Antibody swaps against an XRE family transcriptional regulator

The binder, an antibody Fv, covered an arginine-rich surface on an XRE family transcriptional regulator, formed by the end of one helix, a short loop and the start of the next helix. The target came from Gammaproteobacteria, and the sequence may represent one domain of it.

Target: MEFGDHIRRLRQKRYRVNRRYSIKRVAERIGLDPTDLDRIERNDMPPPEEEVIARLARDLGEDLDVLLALAGEMASDVRQTITRRPILFSELIRGLGDLPDKKLTLLVRKVRNSSV

Starting design: VH: QVQLQQSGPEVVKPGASVKMSCKASGYTSDDDIMHWVRQKPGQGLDWIGYISMDEGFKDYDEKFKGKATLTSDTSTSTAYMELSSLRSEDTAVYYCARNDESEDSDPFFAYWGQGTLVTVSS VL: DIVMTQSPDSLAVSLGERVTMNCKSSQSLYLSMLNKNLLAWYQQKPGQSPKLLIYWASTRASGVPDRFSGSGSGTDFTLTISSVQAEDVAVYYCQQAYDLYTFGGGTKLEIK

Co-folded model of the target and the binder:
Amino acid sequence: MEFGDHIRRLRQKRYRVNRRYSIKRVAERIGLDPTDLDRIERNDMPPPEEEVIARLARDLGEDLDVLLALAGEMASDVRQTITRRPILFSELIRGLGDLPDKKLTLLVRKVRNSSV
Amino acid sequence: QVQLQQSGPEVVKPGASVKMSCKASGYTSDDDIMHWVRQKPGQGLDWIGYISMDEGFKDYDEKFKGKATLTSDTSTSTAYMELSSLRSEDTAVYYCARNDESEDSDPFFAYWGQGTLVTVSS
Amino acid sequence: DIVMTQSPDSLAVSLGERVTMNCKSSQSLYLSMLNKNLLAWYQQKPGQSPKLLIYWASTRASGVPDRFSGSGSGTDFTLTISSVQAEDVAVYYCQQAYDLYTFGGGTKLEIK
């Protein structure tokens, strides 16, 4: 699924029941020209910069990491963490790539609540 | 004052198509949704579909897919509905409707046009 | 598809009587994102376009007399007219807006 398709579907779902989610009104709240948001949603422009993606995530109630991943990016703090130890994190992520979602969820919870 | 003015009545033969209009006036914004509703003689209300006036995105009740086609012209604040392959059972009054410009009544139909009577007879 | 069922199909009452009519949906109409029930009531007098009476299940639309009130949540909703007047002769429709839009079959109100 492309970034623009995801944004358009989230926004239009909200717009049906709340006209504050028209392109014009969302663009105003997140600091974009309405024409640019329209082009982004149609995949005629690349996703915007991280700061704008963050405002869009808050406005649409979507997870920032989900939107950044769809944009081919990751949050600056996550990127900095990886950049400090790129070999270890690359090996870790590749090693985790085939795990079932249930096992990944359990691992994330263990990391979050205590030390590995 | 907010008004929805619909095109005049139509009398057509079976198999024909008809395109009706709904012009909005008295609105300060064009970022809203227009709905269409059918009412057959002596019967209740059937929601047909909607179109966003500014974006043109639309959806239909399943039974009207392939029968109704919704379009809009933002520059004239006019929505259109085309009904194709008309049969006698399509004889009805067709309403356009939209929400209030305030956010209080979204997504409900605060304003209604006067209706367009379509009569399909041999 | 959400099915909307209104009851009764019709009723006749004397002027000044309290009237209730019911609307049931096949699925909950509660949208947690808005903390609202996506249900409205419309009045259609003979020869006229429908008129919005109640939205969000219980909020009275502007210009609607105090004798009209809506209640209920989830799947069960009620429109109440506390003291029926002659001008209330109409068909009343409920409408869900949770998954697209569906009207109920209507309840016709008559005066005895």
């Amino acid at each position: 699924m492309e970034f623009g398709d995801h944004i358009r579907r989230l926004r239009q779902k909200r717009y049906r029941v709340n006209r504050r989610y028209s392109i014009k009104r969302v663009a105003e709240r997140i600091g974009l020209d309405p024409t640019d948001l329209d082009r982004i949603e149609r995949n005629d422009m690349p996703p915007p910069e991280e700061e704008v993606i963050a405002r869009l995530a808050r406005d649409l109630g979507e997870d920032l990491d989900v939107l950044l991943a769809l944009a081919g990016e990751m949050a600056s703090d996550v990127r900095q963490t990886i950049t400090r130890r790129p070999i270890l994190f690359s090996e870790l992520i590749r090693g985790l790539g085939d795990l079932p979602d249930k096992k990944l969820t359990l691992l994330v919870r263990k990391v979050r609540n205590s030390s590995v | 004052q907010v008004q929805l003015q619909q095109s005049g009545p139509e009398v057509v033969k079976p198999g024909a198509s008809v395109k009706m209009s709904c012009k909005a006036s008295g609105y300060t914004s064009d970022d809203d949704i227009m709905h269409w509703v059918r009412q057959k003689p002596g019967q209740g209300l059937d929601w047909i579909g909607y179109i966003s006036m500014d974006e043109g995105f639309k959806d239909y009740d399943e039974k009207f897919k392939g029968k109704a086609t919704l379009t809009s012209d933002t520059s004239t604040s006019t929505a259109y509905m085309e009904l194709s392959s008309l049969r006698s059972e399509d004889t009805a009054v067709y309403y356009c409707a939209r929400n209030d410009e305030s956010e209080d009544s979204d997504p409900f139909f605060a304003y209604w046009g006067q209706g367009t009577l379509v009569t399909v007879s041999s | 598809d959400i099915v909307m069922t209104q009851s009764p199909d019709s009723l006749a009452v004397s002027l000044g009587e309290r009237v209730t009519m019911n609307c049931k949906s096949s699925q909950s109409l509660y949208l947690s994102m808005l903390n609202k029930n996506l249900l409205a009531w419309y009045q259609q007098k003979p020869g006229q376009s429908p008129k919005l009476l109640i939205y969000w299940a219980s909020t009275r639309a502007s210009g609607v007399p105090d004798r009209f009130s809506g209640s209920g949540s989830g799947t069960d909703f009620t429109l109440t007219i506390s003291s029926v007047q002659a001008e209330d002769v109409a068909v009343y429709y409920c409408q869900q807006a949770y998954d697209l839009y569906t009207f109920g079959g209507g309840t016709k109100l008559e005066i005895k």

Structures and outcomes alike were computed rather than measured, with each effect inferred by comparing predicted interfaces. Residues were numbered sequentially along each chain, not by an antibody scheme.

The site ran from target R11 to R25, with N18, R19, R20 and S22 in the loop. At the start, heavy-chain CDR-H2 lay against target Y15, light-chain CDR-L3 met target R16, and acidic residues of CDR-H1 and CDR-H3 faced target R19, R20 and R25. Each round was compared with the working design, the best found up to that point.

In round 1, heavy-chain S29D+D30V ranked lower than the starting design. Both CDR-H1 residues had only grazed target K24, with S29 also brushing target R25, and neither replacement kept a steady contact. Heavy-chain D54 also stopped packing on target Y15, so the swaps may have disturbed neighbouring loops.

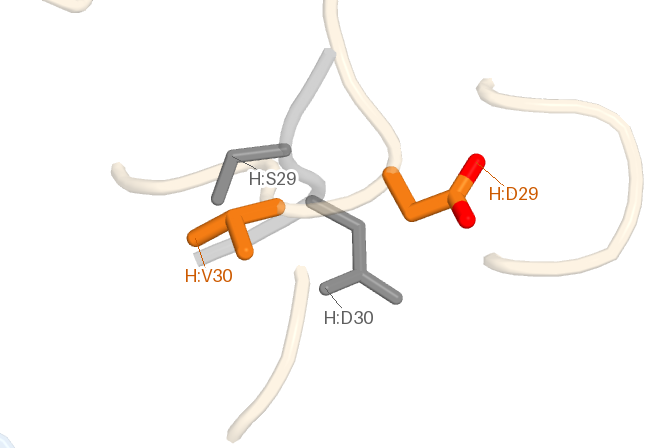
Heavy-chain S29D+D30V, with no target residue near enough to draw; close-ups show old side chains in gray, new ones in orange and target residues in blue. These views use one predicted model apiece and draw its polar contacts as dashes; the description keeps to bonds found in a majority of the models.

Round 2 combined heavy-chain D31Y + light-chain L38W and was predicted to impair binding severely. The model could no longer place the antibody reliably. Heavy-chain D31 had hydrogen-bonded to and packed on target S22 and formed a salt bridge with target R25, while light-chain L38 had hardly reached target V17. Lost charge or added bulk could have been responsible.

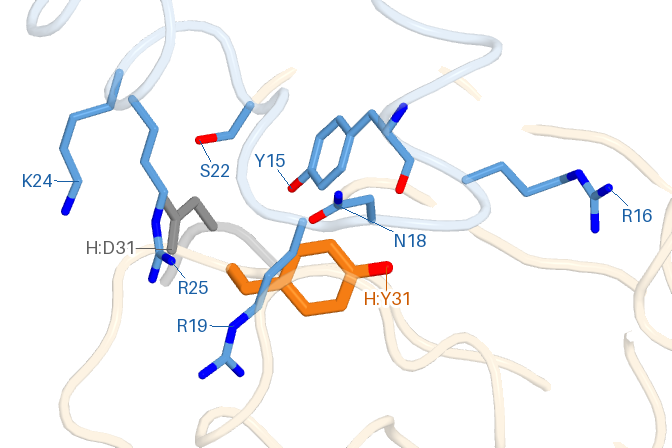
Heavy-chain D31Y, overlaid on the earlier pose near target R19, S22 and R25.

Heavy-chain S102E+E103D, in round 3, left the ranking about the same and was not kept. Position 102 skimmed target R19 either way. The shorter acid at 103 gave up salt bridges with target R20 and R25 and made a backbone hydrogen bond to target R19. Heavy-chain D104 took over packing on target R20 and pairing with R25, suggesting that neighbouring CDR-H3 acids could cover for each other.

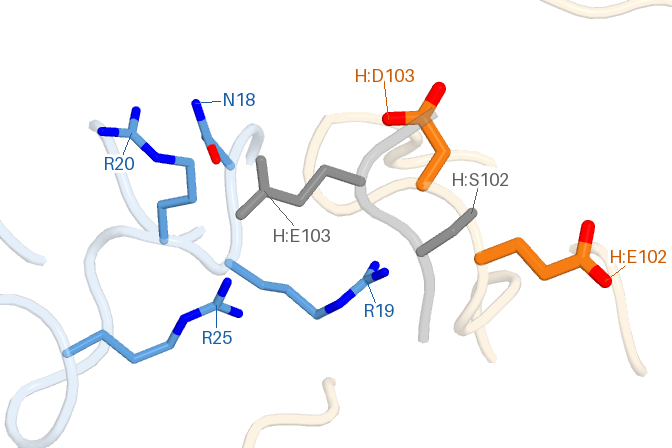
Heavy-chain S102E+E103D beside target R19, R20 and R25.

Round 4, heavy-chain D106S, made no appreciable difference to predicted binding and was set aside. The aspartate's hydrogen bond to the backbone of target R19 disappeared, as did the salt bridge from heavy-chain E103 to target R25. Neither seemed essential here.

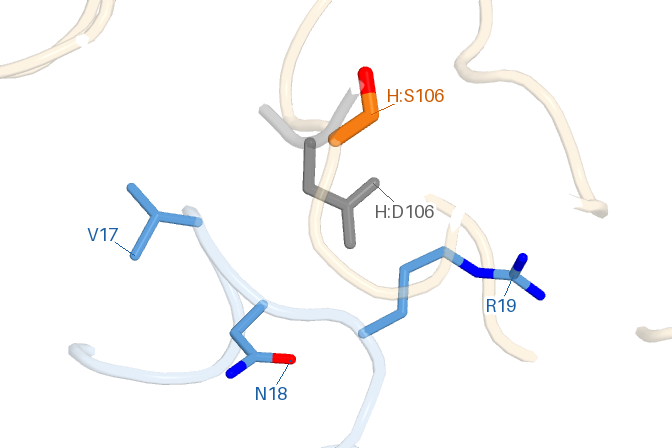
Heavy-chain D106S beside target V17, N18 and R19.

Round 5 brought together heavy-chain I33V+F57Y+E101A + light-chain Y101E, giving a far poorer predicted binder with no dependable pose. Heavy-chain I33 had packed on target Y15 and R16, F57 on target Q12 and Y15, and E101 on target R19. Light-chain Y101 had both packed on and hydrogen-bonded to target R16. Glutamate offered a complementary charge there but no ring to lie against the arginine, though no single swap could be blamed.

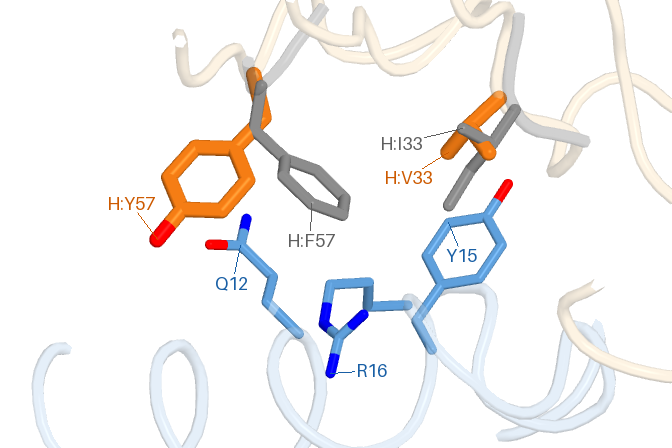
Heavy-chain F57Y and I33V, overlaid on the earlier pose near target Q12, Y15 and R16.

With heavy-chain E55K+E101Y in round 6, the design ranked far lower, and its placement was uncertain. Heavy-chain E55 had formed a salt bridge with target R11, hydrogen-bonded to target Q12 and the I23 backbone, and packed on target Y15 and I23. Despite nearby target E41, lysine probably suited this spot badly, since it would face an arginine and could not accept those hydrogen bonds. The swap at heavy-chain 101, beside target R19, may also have contributed.

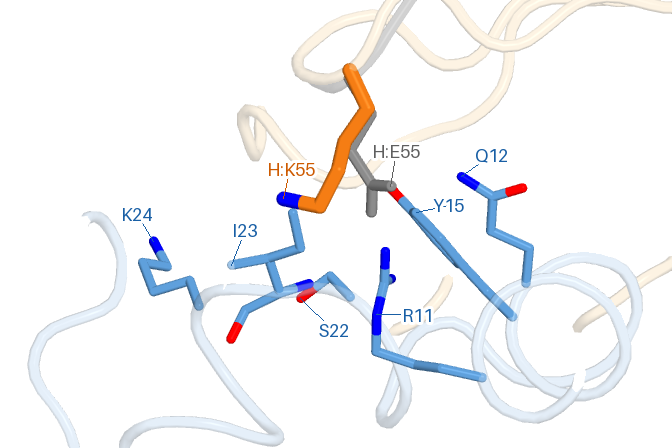
Heavy-chain E55K, overlaid on the earlier pose near target R11, Q12, Y15 and I23.

Round 7 tried heavy-chain S52N+D54N+E55I+S102Y, which was predicted to impair binding greatly. No credible pose emerged. Heavy-chain S52 and D54 had rested on target Y15, with D54 also hydrogen-bonding to it, whereas S102 had been marginal. Isoleucine at 55 could keep the packing but none of the polar contacts, a plausible but unisolated cause.

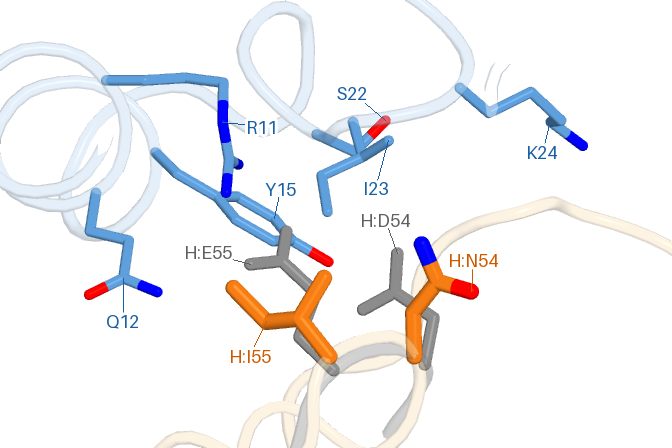
Heavy-chain E55I and D54N, overlaid on the earlier pose near target R11, Y15 and I23.

In round 8, heavy-chain D32S was predicted to improve binding, and it became the working design. The aspartate had made a salt bridge with target R19 and a backbone hydrogen bond to target Y15, while serine only brushed Y15. Heavy-chain D31 let go of target S22 and packed on target R19, and heavy-chain D106 gained a salt bridge with that arginine. Removing an acid from a crowded acidic patch may have let the others engage it better.

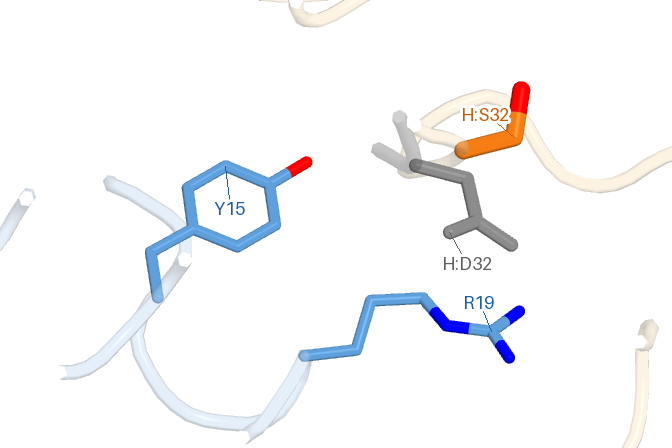
Heavy-chain D32S beside target Y15 and R19.

Light-chain L100W, in round 9, gave a much poorer predicted binder that the model could not dock with confidence. Leucine had bonded to target R16 through its backbone, which tryptophan could do in principle. The large ring therefore probably crowded or reshaped the part of CDR-L3 that received the arginine.

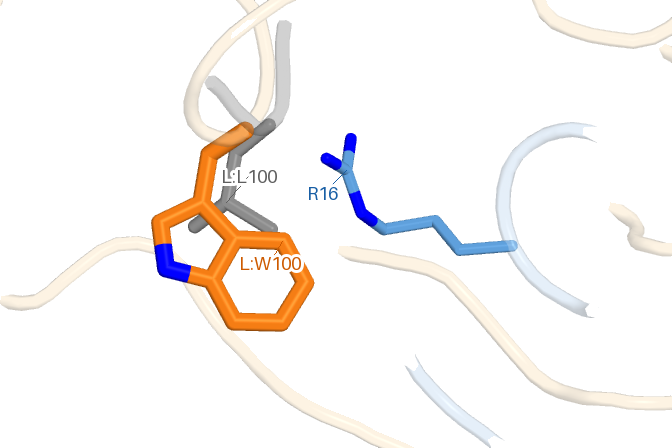
Light-chain L100W beside target R16.

Round 10, heavy-chain D31E + light-chain Y98Q, ranked higher, and both swaps were carried forward. The longer acid kept the salt bridge with target R25, gave up the one with R19, and restored hydrogen bonding and packing with target S22. Its backbone hydrogen bond moved from target Y15 to R19. Light-chain Q98 bonded to target R16 through its backbone, as tyrosine had. The extra reach at heavy-chain 31 was an appealing explanation, but neither swap was tested alone.

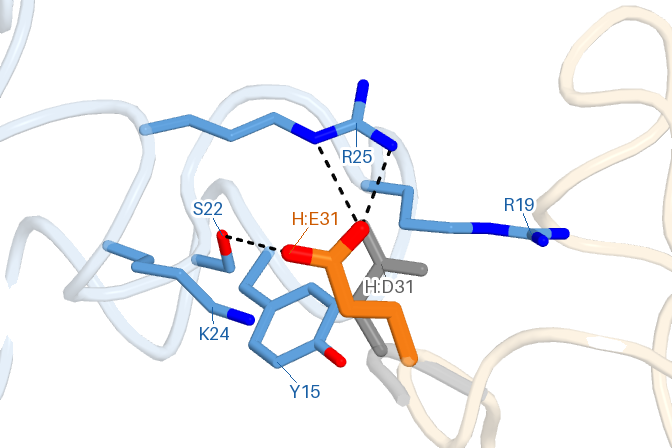
Heavy-chain D31E beside target Y15, R19, S22 and R25.

Round 11 joined heavy-chain E103S+D106N+P107I + light-chain D99S and yielded a poorer predicted binder. Heavy-chain E103 had packed on target R19 and paired with R25, while D106 had packed on target N18 and R19 and made polar contacts with R19. Neither replacement held a steady contact. Heavy-chain I107 still packed on target V17, and light-chain 99 stayed at the fringe of target R16. Removing both CDR-H3 acids together with the proline may have loosened the loop.

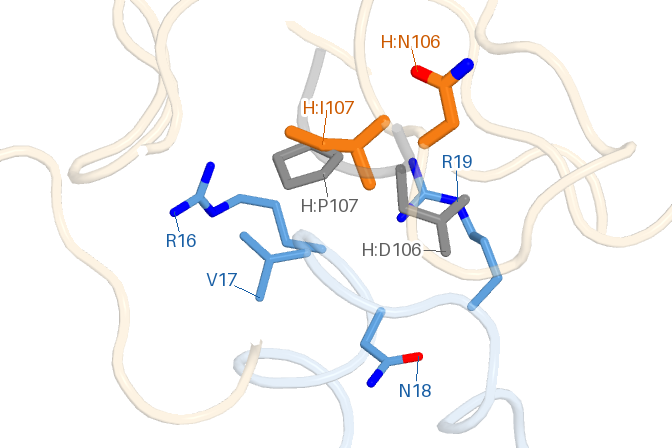
Heavy-chain D106N and P107I beside target V17, N18 and R19.

In round 12, heavy-chain I33L+S102E+D106N + light-chain Q98K produced a better predicted binder, which became the working design. Heavy-chain L33 kept the packing on target R16, E102 made no steady contact, and light-chain K98 kept the backbone bond to R16. Heavy-chain N106 lost the aspartate's salt bridge and packing but bonded to target R19 through its backbone. Nearby, heavy-chain N99 packed on that arginine, E103 gained a backbone bond to it as E101 lost one, and S32 bonded to target Y15. No swap could claim the gain alone, but D106N, also present in round 11, was evidently tolerable in this company.

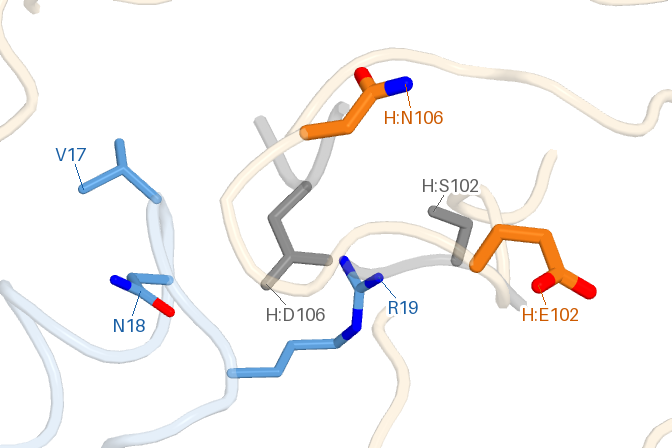
Heavy-chain D106N and S102E beside target V17, N18 and R19.

Heavy-chain Y50Q was predicted to impair binding in round 13. Tyrosine had packed on target R16, which glutamine scarcely reached. Heavy-chain F57 picked up packing there, but E55 lost its bond to the target I23 backbone and P107 came off target V17. The flat ring probably supported the arginine in a way a flexible amide could not.

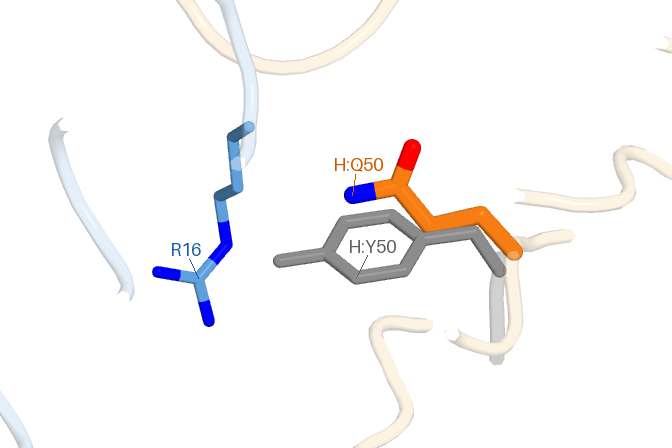
Heavy-chain Y50Q beside target R16.

In round 14, heavy-chain D104N ranked lower. The aspartate had packed on target R19, shared a backbone-to-backbone hydrogen bond with it and formed a salt bridge with target R25. Asparagine kept none of this, and heavy-chain N99, D100 and E103 also lost contacts with target R19, suggesting that CDR-H3 had slipped.

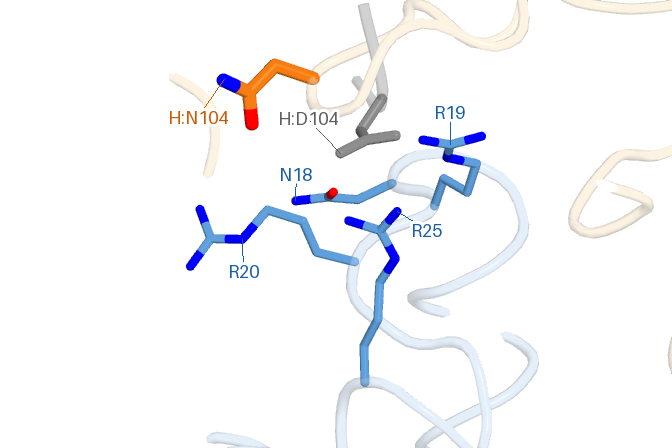
Heavy-chain D104N beside target R19, R20 and R25.

Round 15, heavy-chain D104F, ranked about level with the working design and was not adopted. Phenylalanine also gave up the salt bridge, but kept the backbone bond to target R19 and packed on target R19, R20 and R25. Aromatic contact with the arginines apparently substituted for charge, whereas asparagine had offered neither.

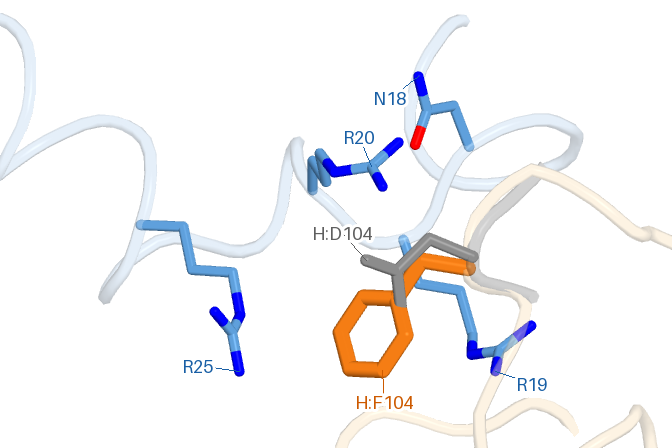
Heavy-chain D104F beside target R19, R20 and R25.

Heavy-chain S105R+P107L, in round 16, was a poorer predicted binder. Arginine packed on target N18, which serine had only grazed, and leucine kept proline's contact with target V17. However, heavy-chain N99 came off target R19 and light-chain L34 off target N18. Positive charge near a basic surface, or the loss of proline's rigidity, could have been the cause.

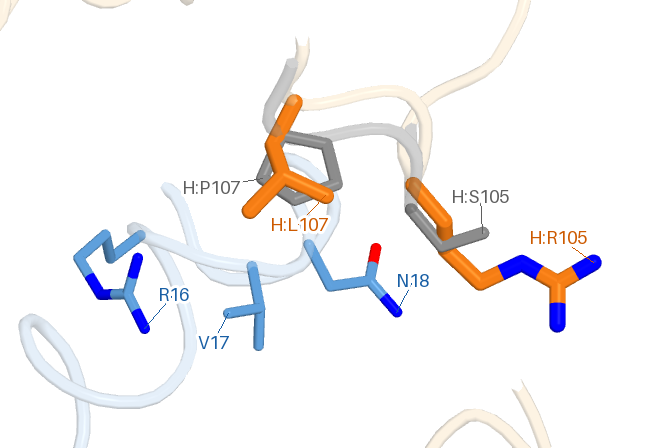
Heavy-chain S105R+P107L beside target R16, V17 and N18.

The best design overall was that of round 12, carrying heavy-chain D31E+D32S+I33L+S102E+D106N + light-chain Y98K relative to the start. It ranked far higher than the starting design, and its interface was predicted with confidence.

Final design: VH: QVQLQQSGPEVVKPGASVKMSCKASGYTSDESLMHWVRQKPGQGLDWIGYISMDEGFKDYDEKFKGKATLTSDTSTSTAYMELSSLRSEDTAVYYCARNDEEEDSNPFFAYWGQGTLVTVSS VL: DIVMTQSPDSLAVSLGERVTMNCKSSQSLYLSMLNKNLLAWYQQKPGQSPKLLIYWASTRASGVPDRFSGSGSGTDFTLTISSVQAEDVAVYYCQQAKDLYTFGGGTKLEIK

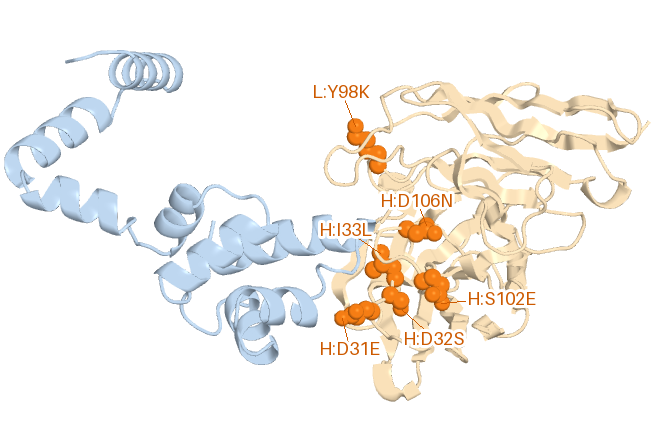
The whole final complex, with the target in pale blue, the binder in pale orange and side chains that differ from the start as orange spheres.

The predictions favored enclosing target R16 with the rings of heavy-chain Y50 and light-chain Y101, an aliphatic side chain at heavy-chain 33, and the backbone of light-chain 97, 98 and 100. Light-chain 98 accepted varied side chains, but tryptophan at 100 and glutamine at heavy-chain 50 were disfavored. Target Y15 was covered by heavy-chain D54, E55 and F57, with E55 also pairing with target R11. Designs that replaced this glutamate lost their pose, although always alongside other swaps.

Around target R19 and R25, the predictions favored well-placed acids over simply having more of them: glutamate at heavy-chain 31, a small neutral serine at 32, and aspartate or phenylalanine rather than asparagine at 104. Heavy-chain 106 did not need a charge, and much of the hold on target R19 came from the CDR-H3 backbone. Target V17 was met by heavy-chain P107 and light-chain L31 and L34. Both designs lacking that proline ranked lower, so replacing it, stripping several CDR-H3 acids at once or adding positive charge to that loop appeared best avoided, though these cautions rested on combined swaps.